Design review of a minibinder against a DUF2240 domain-containing protein

Target, from unclassified Thermoplasmata: MPSEAEIIIAFIFKRSGKVELSFSEMYLTLSMDLKWFTPDNAKKFINNALKQQLLFKKAEVLRPGFEINKINVPFGFNPAGKNLYKDEKKPTEISIFDEIVEKISRKNRIKKEDIYEKIKKIEQEKNINSDVATLLVFKEFGINLEKFYEKIEIK

Starting binder, 86 residues: PSERERERLRRRDARSDRFFEAYRRLLAADPDRAATPEQRAQVLRSGLGLLRLVDRAERAGQDGAAEVLEELLRDVEEEIERLRRS

The two are predicted to dock like this:
């Protein structure tokens, strides 16, 4: 019986019709399109999948580490995303960031996908982690940053 | 400690001294034109949080993150100065 992680990966690649996906394509699909994970938990899912060799990174794209066509995705499949990563981080921290992105999206009439792409662009341009890049985007939209400094992870 | 660690500590201490000097000037400002207690508390918490994060980023060797966080600290210091002059 395939693992839940294998089913998730097979679903994403079958849904896209692509044989390779960028890291951002995958985590945005998991978090924004499917809403199975928060952005941080989606990134953790992908990194754990790489560690377990369920994904392979080549250049800047990810490939499945197994034959996805042999995986039957159950009808109505809805993974227990928090079961995979519910104890790794406080759910409240993740929920707060996603809530604020949602508020920025509604207030400024900007798609959430565009806000996350802006975060990714800053992350790449400044070579910083996503938490610090998120602070910069929140500041741009007038969000008070004070309450997030205790929640920022610097490895 | 190594010379690199001593230099890091000197930078940490200088950042702290600069922030608290700005904050003390805010507290000494004219009470009739002073920032509200809430505004003062907010900039203090922001500064304390950022001082800790810059130090942590430097200890982790993440120079890009340290630079960004220090810019955010400078923005808080500019807000302190704005509040002092208001």
């Amino acid at each position: 019986m395939p693992s839940e992680a294998e089913i998730i990966i097979a679903f994403i690649f079958k849904r896209s019709g692509k044989v390779e996906l960028s890291f951002s394509e995958m985590y945005l699909t998991l978090s924004m399109d499917l809403k199975w994970f928060t952005p941080d938990n989606a990134k953790k899912f992908i990194n754990n999948a790489l560690k377990q060799q369920l994904l392979f990174k080549k250049a800047e794209v990810l490939r499945p580490g197994f034959e996805i066509n042999k995986i039957n995705v159950p009808f109505g499949f809805n993974p227990a995303g928090k079961n995979l990563y519910k104890d790794e981080k406080k759910p409240t921290e993740i929920s707060i960031f996603d809530e604020i992105v949602e508020k920025i999206s509604r207030k400024n009439r900007i798609k959430k996908e565009d806000i996350y792409e802006k975060i990714k662009k800053i992350e790449q341009e400044k070579n910083i982690n996503s938490d610090v890049a998120t602070l910069l985007v929140f500041k741009e939209f007038g969000i008070n940053l004070e309450k997030f400094y205790e929640k920022i992870e610097i490895k | 400690p190594s010379e690199r660690e001593r230099e890091r500590l000197r930078r940490r201490d200088a950042r702290s001294d600069r922030f608290f000097e700005a904050y003390r000037r805010l507290l000494a400002a004219d009470p009739d034109r002073a920032a509200t207690p809430e505004q003062r508390a907010q900039v203090l918490r922001s500064g304390l949080g950022l001082l800790r994060l810059v130090d942590r980023a430097e200890r982790a060797g993440q120079d890009g993150a340290a630079e960004v966080l220090e810019e955010l600290l400078r923005d808080v210091e500019e807000e302190i100065e704005r509040l002092r002059r208001s």

The site was a largely helical, hydrophobic surface near the target's C-terminus. Binder helix 2 laid Leu50, Leu53, Arg56 and Ala57 along the target's Tyr149, Ile152 and Ile154, while helix 3 set Val68, Leu69 and Leu72 against its Ile128, Val132, Leu135, Leu136 and Leu145. At the edges, binder Arg45 and Asp75 formed salt bridges with Glu146 and Lys139. Residues numbered above 86 always belong to the target, and all mutations are in the binder.

Every structure and outcome described here was predicted by computation, and none was measured. Each mutant was built on the current lead, initially the starting binder, and compared with it.

Mutant 1. L53K with A57V scored far below the current lead. Leu53 had rested against Tyr149, Ile152 and Ile154, and Ala57 against Ile154. No reliable binding mode was predicted for the mutant. A charge in this hydrophobic patch was a plausible cause, though the valine may have contributed.

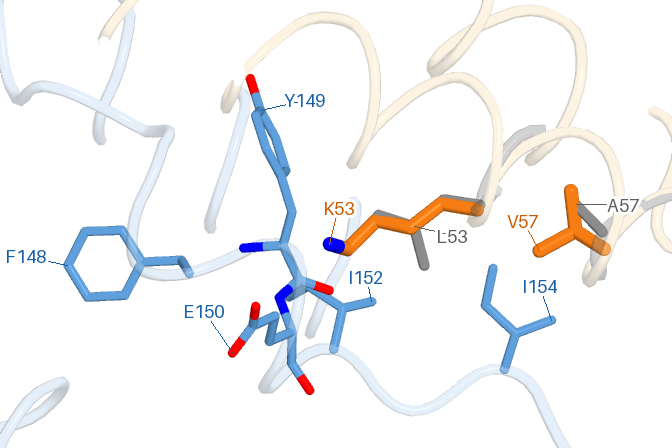
L53K and A57V near target Tyr149, Ile152 and Ile154, with old side chains gray, new ones orange and target residues blue. Only one of the repeated predictions is pictured each time, with dashes for its possible hydrogen bonds; only those that persist from model to model count as bonds in the text.

Mutant 2. L50Y and L69I also landed far below the lead, with no dependable placement on the target. The leucines had touched Tyr149 and Val132, respectively. A larger ring or a branch near the backbone may have spoiled that fit.

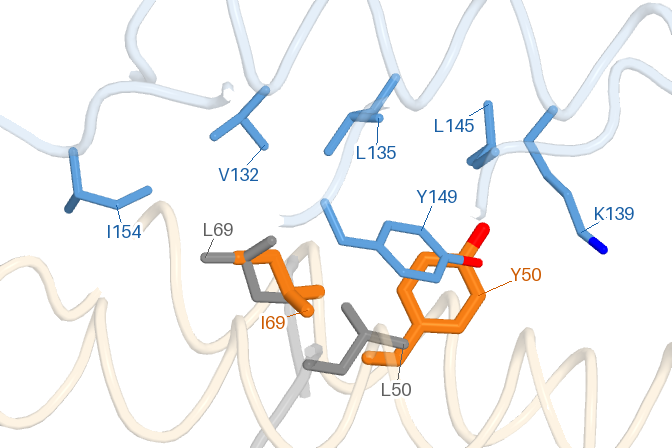
L50Y and L69I with target Val132, Leu135 and Tyr149.

Mutant 3. G49I, L50Q and L69M together scored far below the lead. Gly49 had only grazed Tyr149, so the mutations added bulk beside that ring, made the neighboring Leu50 polar and altered the contact with Val132. The complex was too uncertain to separate these effects.

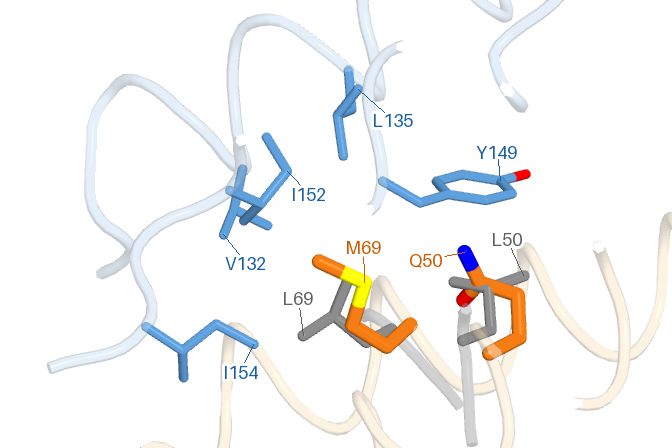
L69M and L50Q with target Val132, Leu135 and Tyr149.

Mutant 4. L53K, R56A and A60K put the score far below the lead's. Lys53 left Tyr149 and hydrogen-bonded to the backbone of Glu150 and Ile152. Ala56 still touched Ile154, and Lys60 bonded to its backbone. The binder shifted, bringing other residues onto Tyr149 but losing the Arg45 salt bridge and some packing on Lys139. The new hydrogen bonds apparently did not compensate.

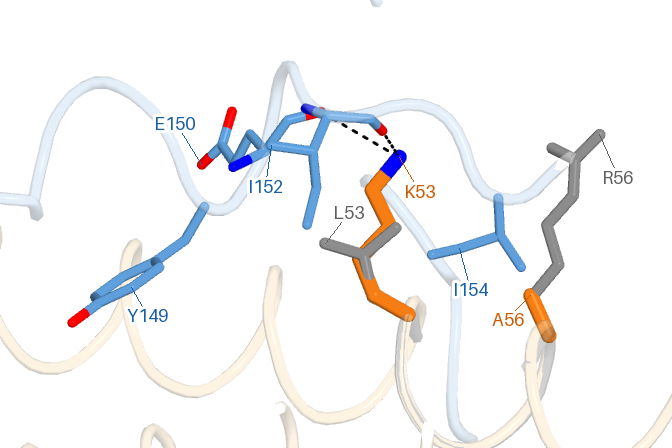
L53K and R56A with target Tyr149, Glu150, Ile152 and Ile154.

Mutant 5. A60R alone scored below the current lead. Where alanine had hardly reached Ile154 and Lys155, arginine lay against both and hydrogen-bonded to the Ile154 backbone. However, the binder moved and Leu69 came off Val132, suggesting that a gain at the edge had cost central packing.

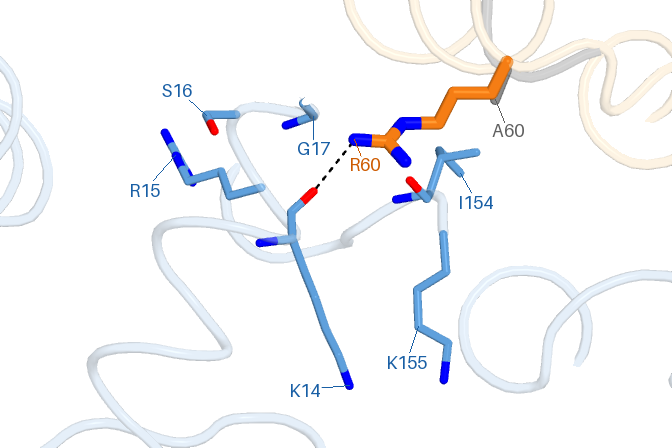
A60R with target Ile154 and Lys155.

Mutant 6. L44Y scored about level with the lead and was not retained. Neither side chain at this helix 2 position made lasting contact with the target. Packing of Leu72 on Leu135 and of Asp75 on Lys139 lapsed without evident cost.

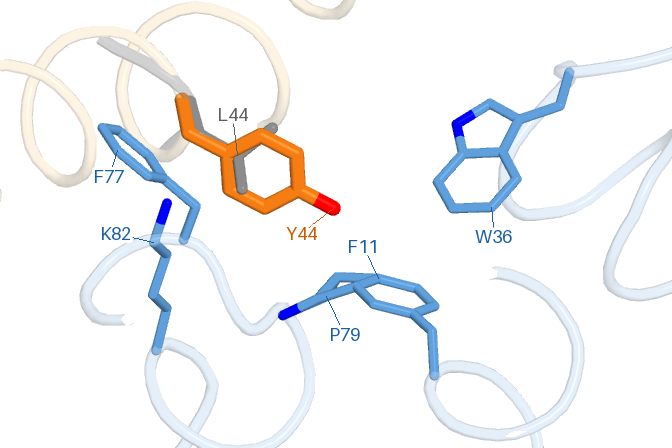
L44Y with the target's Phe11, Trp36 and Phe77.

Mutant 7. Q42Y with L69I came in below the lead. Tyr42 traded a hydrogen bond to Asn144 for packing against Asn144 and Glu146, and Ile69 stayed on Val132. As the binder shifted, Arg56 gained a bond to the Ile152 backbone, but Leu72 left Leu135 and Leu145. That hydrophobic loss may have been decisive.

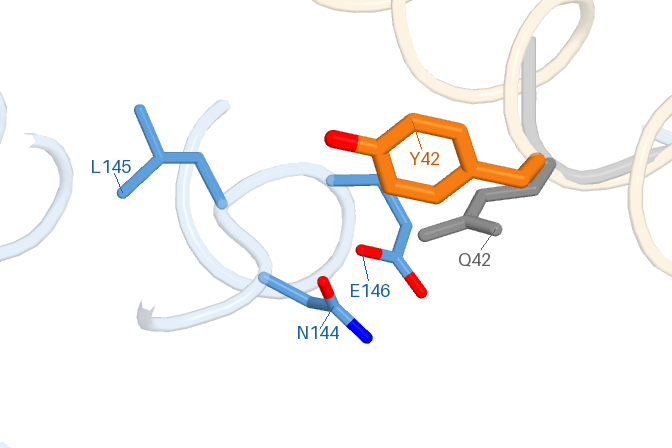
Q42Y with target Asn144, Leu145 and Glu146.

Mutant 8. S46N, L50T and L72N scored far below the lead, and the binder could not be placed with confidence. Ser46 had been a marginal contact, but Leu50 had covered Tyr149, and Leu72 had met Leu135, Lys139 and Leu145. Shorter, polar replacements probably suited these greasy surfaces poorly.

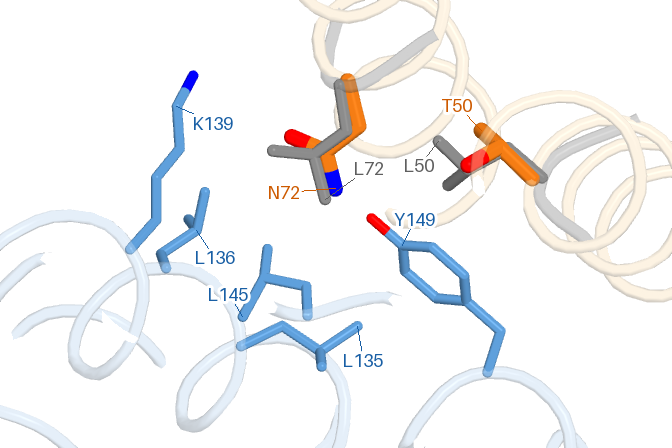
L72N and L50T with target Leu135, Lys139, Leu145 and Tyr149.

Mutant 9. With L50S, L53M and A57S, the score fell far below the lead's. All three helix 2 residues had faced the strip formed by Tyr149, Ile152 and Ile154. Two hydroxyls and a flexible methionine presumably matched it less well, though no trustworthy complex emerged to show how.

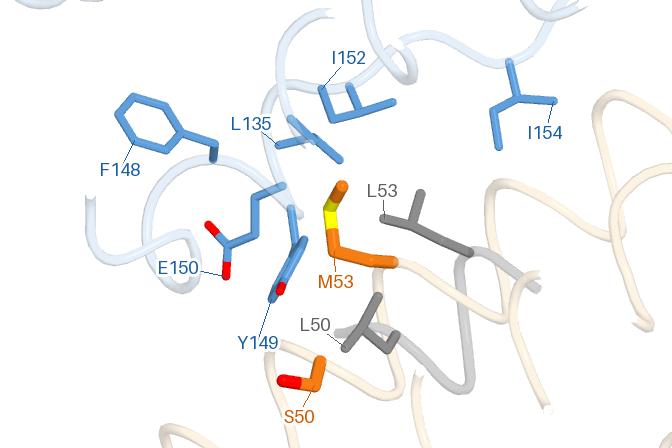
L53M and L50S with target Tyr149, Ile152 and Ile154.

Mutant 10. L44Y, G49T and A60R scored above the current lead, and all three were carried forward. Thr49 packed against Tyr149 and Glu150, where glycine had offered almost nothing. Arg60 lay on Lys155, and Tyr44 stayed off the target. Ser46 and Leu72 reached Tyr149 and Glu71 paired with Lys139, while the Arg45 salt bridge and the Leu53–Tyr149 and Val68–Ile128 contacts disappeared. Since neither L44Y nor A60R had helped alone, Thr49 was a likely contributor, but it was never tested singly.

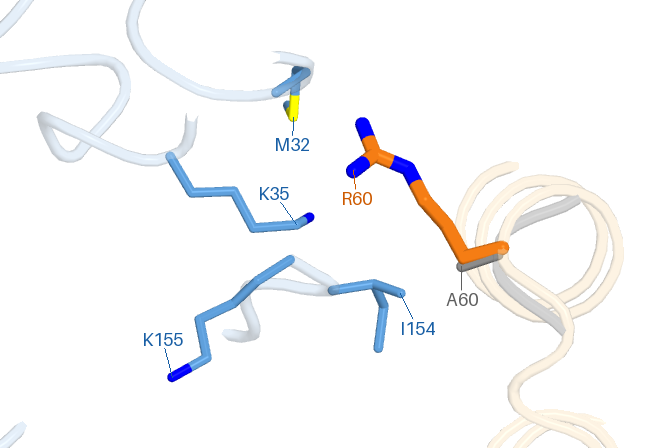
A60R with target Ile154 and Lys155.

Mutant 11. V68L and L72W scored far below the new lead. Val68 had sat on Val132 and Leu136, and Leu72 on Leu135, Leu145 and Tyr149. No convincing complex was predicted, perhaps because enlarging two residues one helical turn apart overfilled the space.

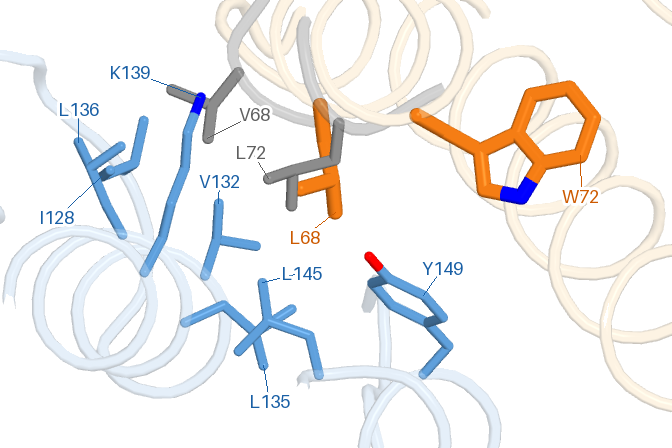
V68L and L72W with target Val132, Leu135, Leu136, Leu145 and Tyr149.

Mutant 12. A57I with A65W ended far below the lead, with its position on the target unresolved. Ala57 had just brushed Ile154, and Ala65 had been similarly close to Ile128 and Val132. Such light contacts may not have meant there was room for much larger side chains.

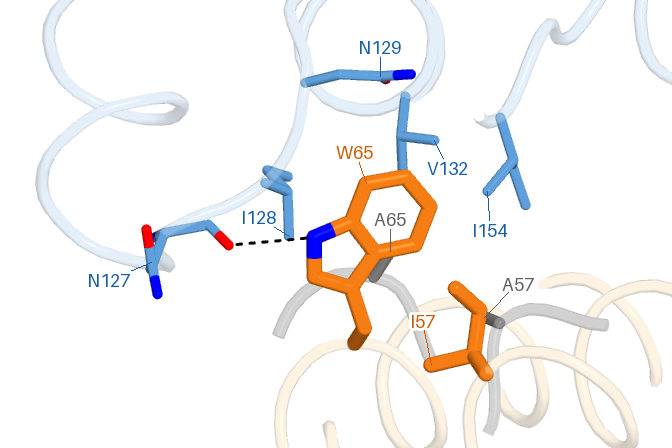
A65W and A57I with target Ile128, Asn129, Val132 and Ile154.

Mutant 13. R45F by itself scored far below the lead. Arg45 had by now only skimmed Glu150, and Phe45 found no steady partner as the binder shifted. A positive charge near acidic target residues may have mattered, but the contacts did not explain so large a drop.

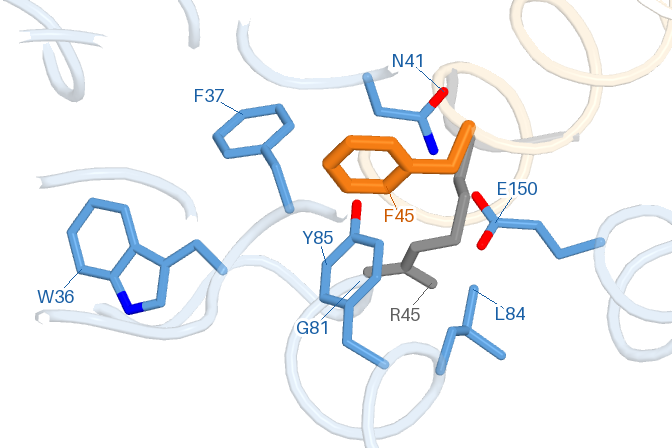
R45F with the target's Trp36, Phe37 and Glu150.

Mutant 14. L69I and L72I scored below the lead. Ile69 made only faint contact with Val132 and Ile154, and Ile72 kept the leucine's partners, Leu135, Leu145 and Tyr149. Other residues even gained packing, so the contacts left the decline unexplained.

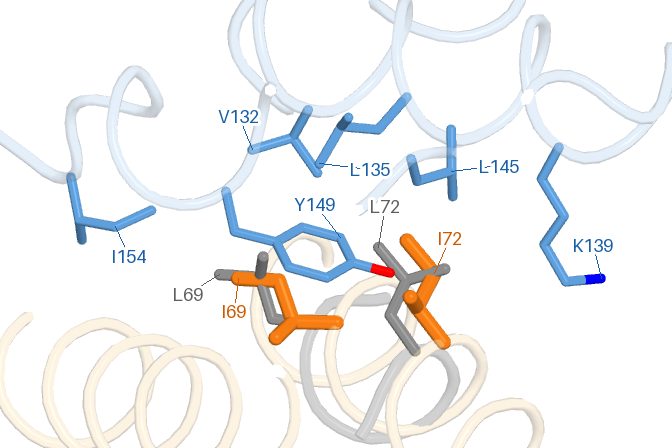
L72I and L69I with target Val132, Leu135, Leu145 and Tyr149.

Mutant 15. L48V with L72F rose above the current lead, and both were kept. Position 48 had no lasting target contact before or after. Phe72 retained Leu135, Leu145 and Tyr149 and added Leu136 and Lys139. Its flat ring probably filled this hydrophobic hollow better than leucine, although an indirect effect of Val48 could not be excluded.

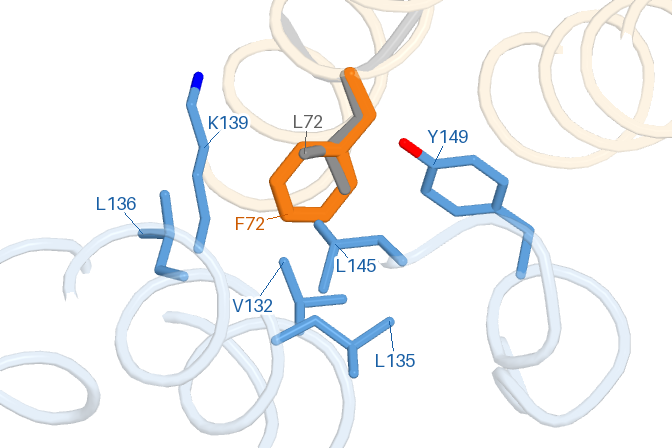
L72F with target Leu135, Leu136, Lys139, Leu145 and Tyr149.

Mutant 16. A65T scored above the lead and replaced it. Ala65 had scarcely met Ile128 and Ile154, whereas Thr65 packed against the target's loop at Asn129 and hydrogen-bonded to its backbone. Val68 regained Ile128, and Leu69 moved from Ile154 to Val132. A small polar side chain seemed to anchor this end of helix 3 without crowding it.

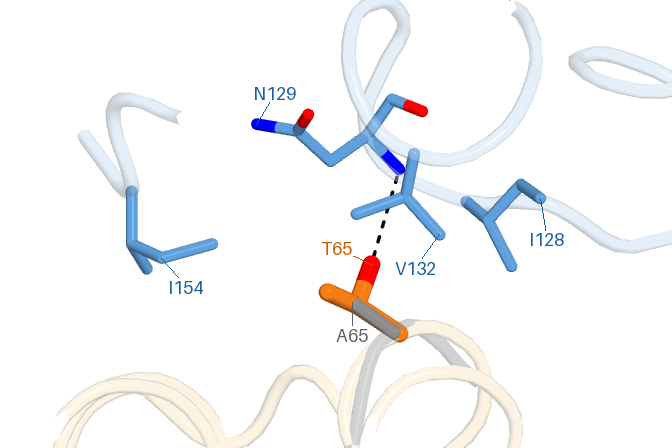
A65T with target Ile128, Asn129, Val132 and Ile154.

Mutant 17. D17L, R52W and R56Y scored about the same as the lead and were not adopted. Position 17, in helix 1, remained clear of the target. Arg52 had no steady partner, while Trp52 reached the target's Leu28, Met32 and Asp33. Tyr56 kept the packing on Ile154 but lost arginine's hydrogen bond to its backbone. The binder shifted and Leu53 picked up Ile154, so gains and losses may have cancelled.

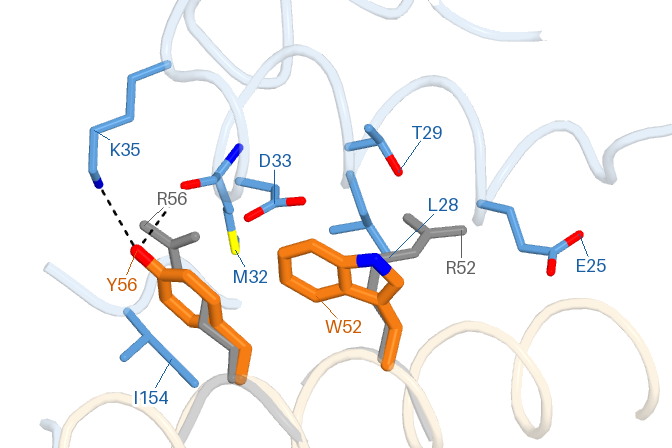
R52W and R56Y with the target's Leu28, Met32, Asp33 and Ile154.

The best design was mutant 16, carrying L44Y, L48V, G49T, A60R, A65T and L72F. It scored far above the starting binder, with a confidently predicted interface.

Final binder: PSERERERLRRRDARSDRFFEAYRRLLAADPDRAATPEQRAQVYRSGVTLLRLVDRAERRGQDGTAEVLEEFLRDVEEEIERLRRS

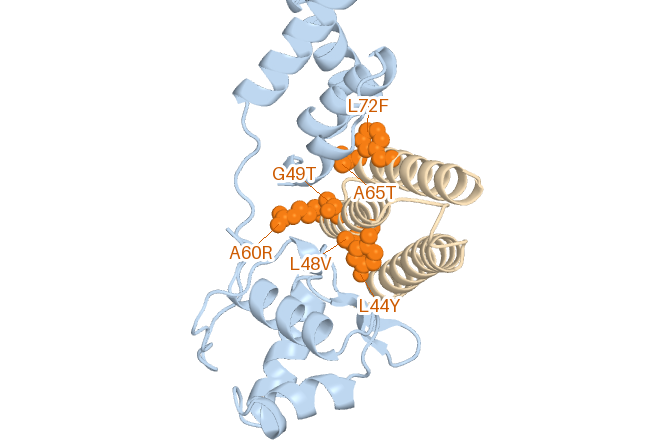
The final complex, with the target pale blue, the binder pale orange and side chains that differ from the start as orange spheres.

The predictions favored a closely fitted hydrophobic center. Binder Phe72 covered the target's Leu135, Leu136, Leu145 and Tyr149, with Val68 and Leu69 extending the packing toward Val132 and Ile128. Ser46, Thr49, Leu50 and Val76 also gathered around Tyr149, and Leu53 met Ile152. At the rim, the favored side chains were polar: Thr65, Arg56 and Gln62 bonded to the backbones of Asn129, Ile154 and Lys155, Arg60 lay along Lys155, and Asp75 paired with Lys139.

The predictions also favored keeping leucine at binder positions 50, 53 and 69 and alanine at 57, since every mutant altering them scored below its lead, though always with other mutations present. With the same caveat, they disfavored asparagine, isoleucine or tryptophan at 72 and tryptophan at 65, while phenylalanine at 45 was disfavored on its own. Added contacts tended to accompany higher scores when the binder held its position, and brought no net gain when it shifted.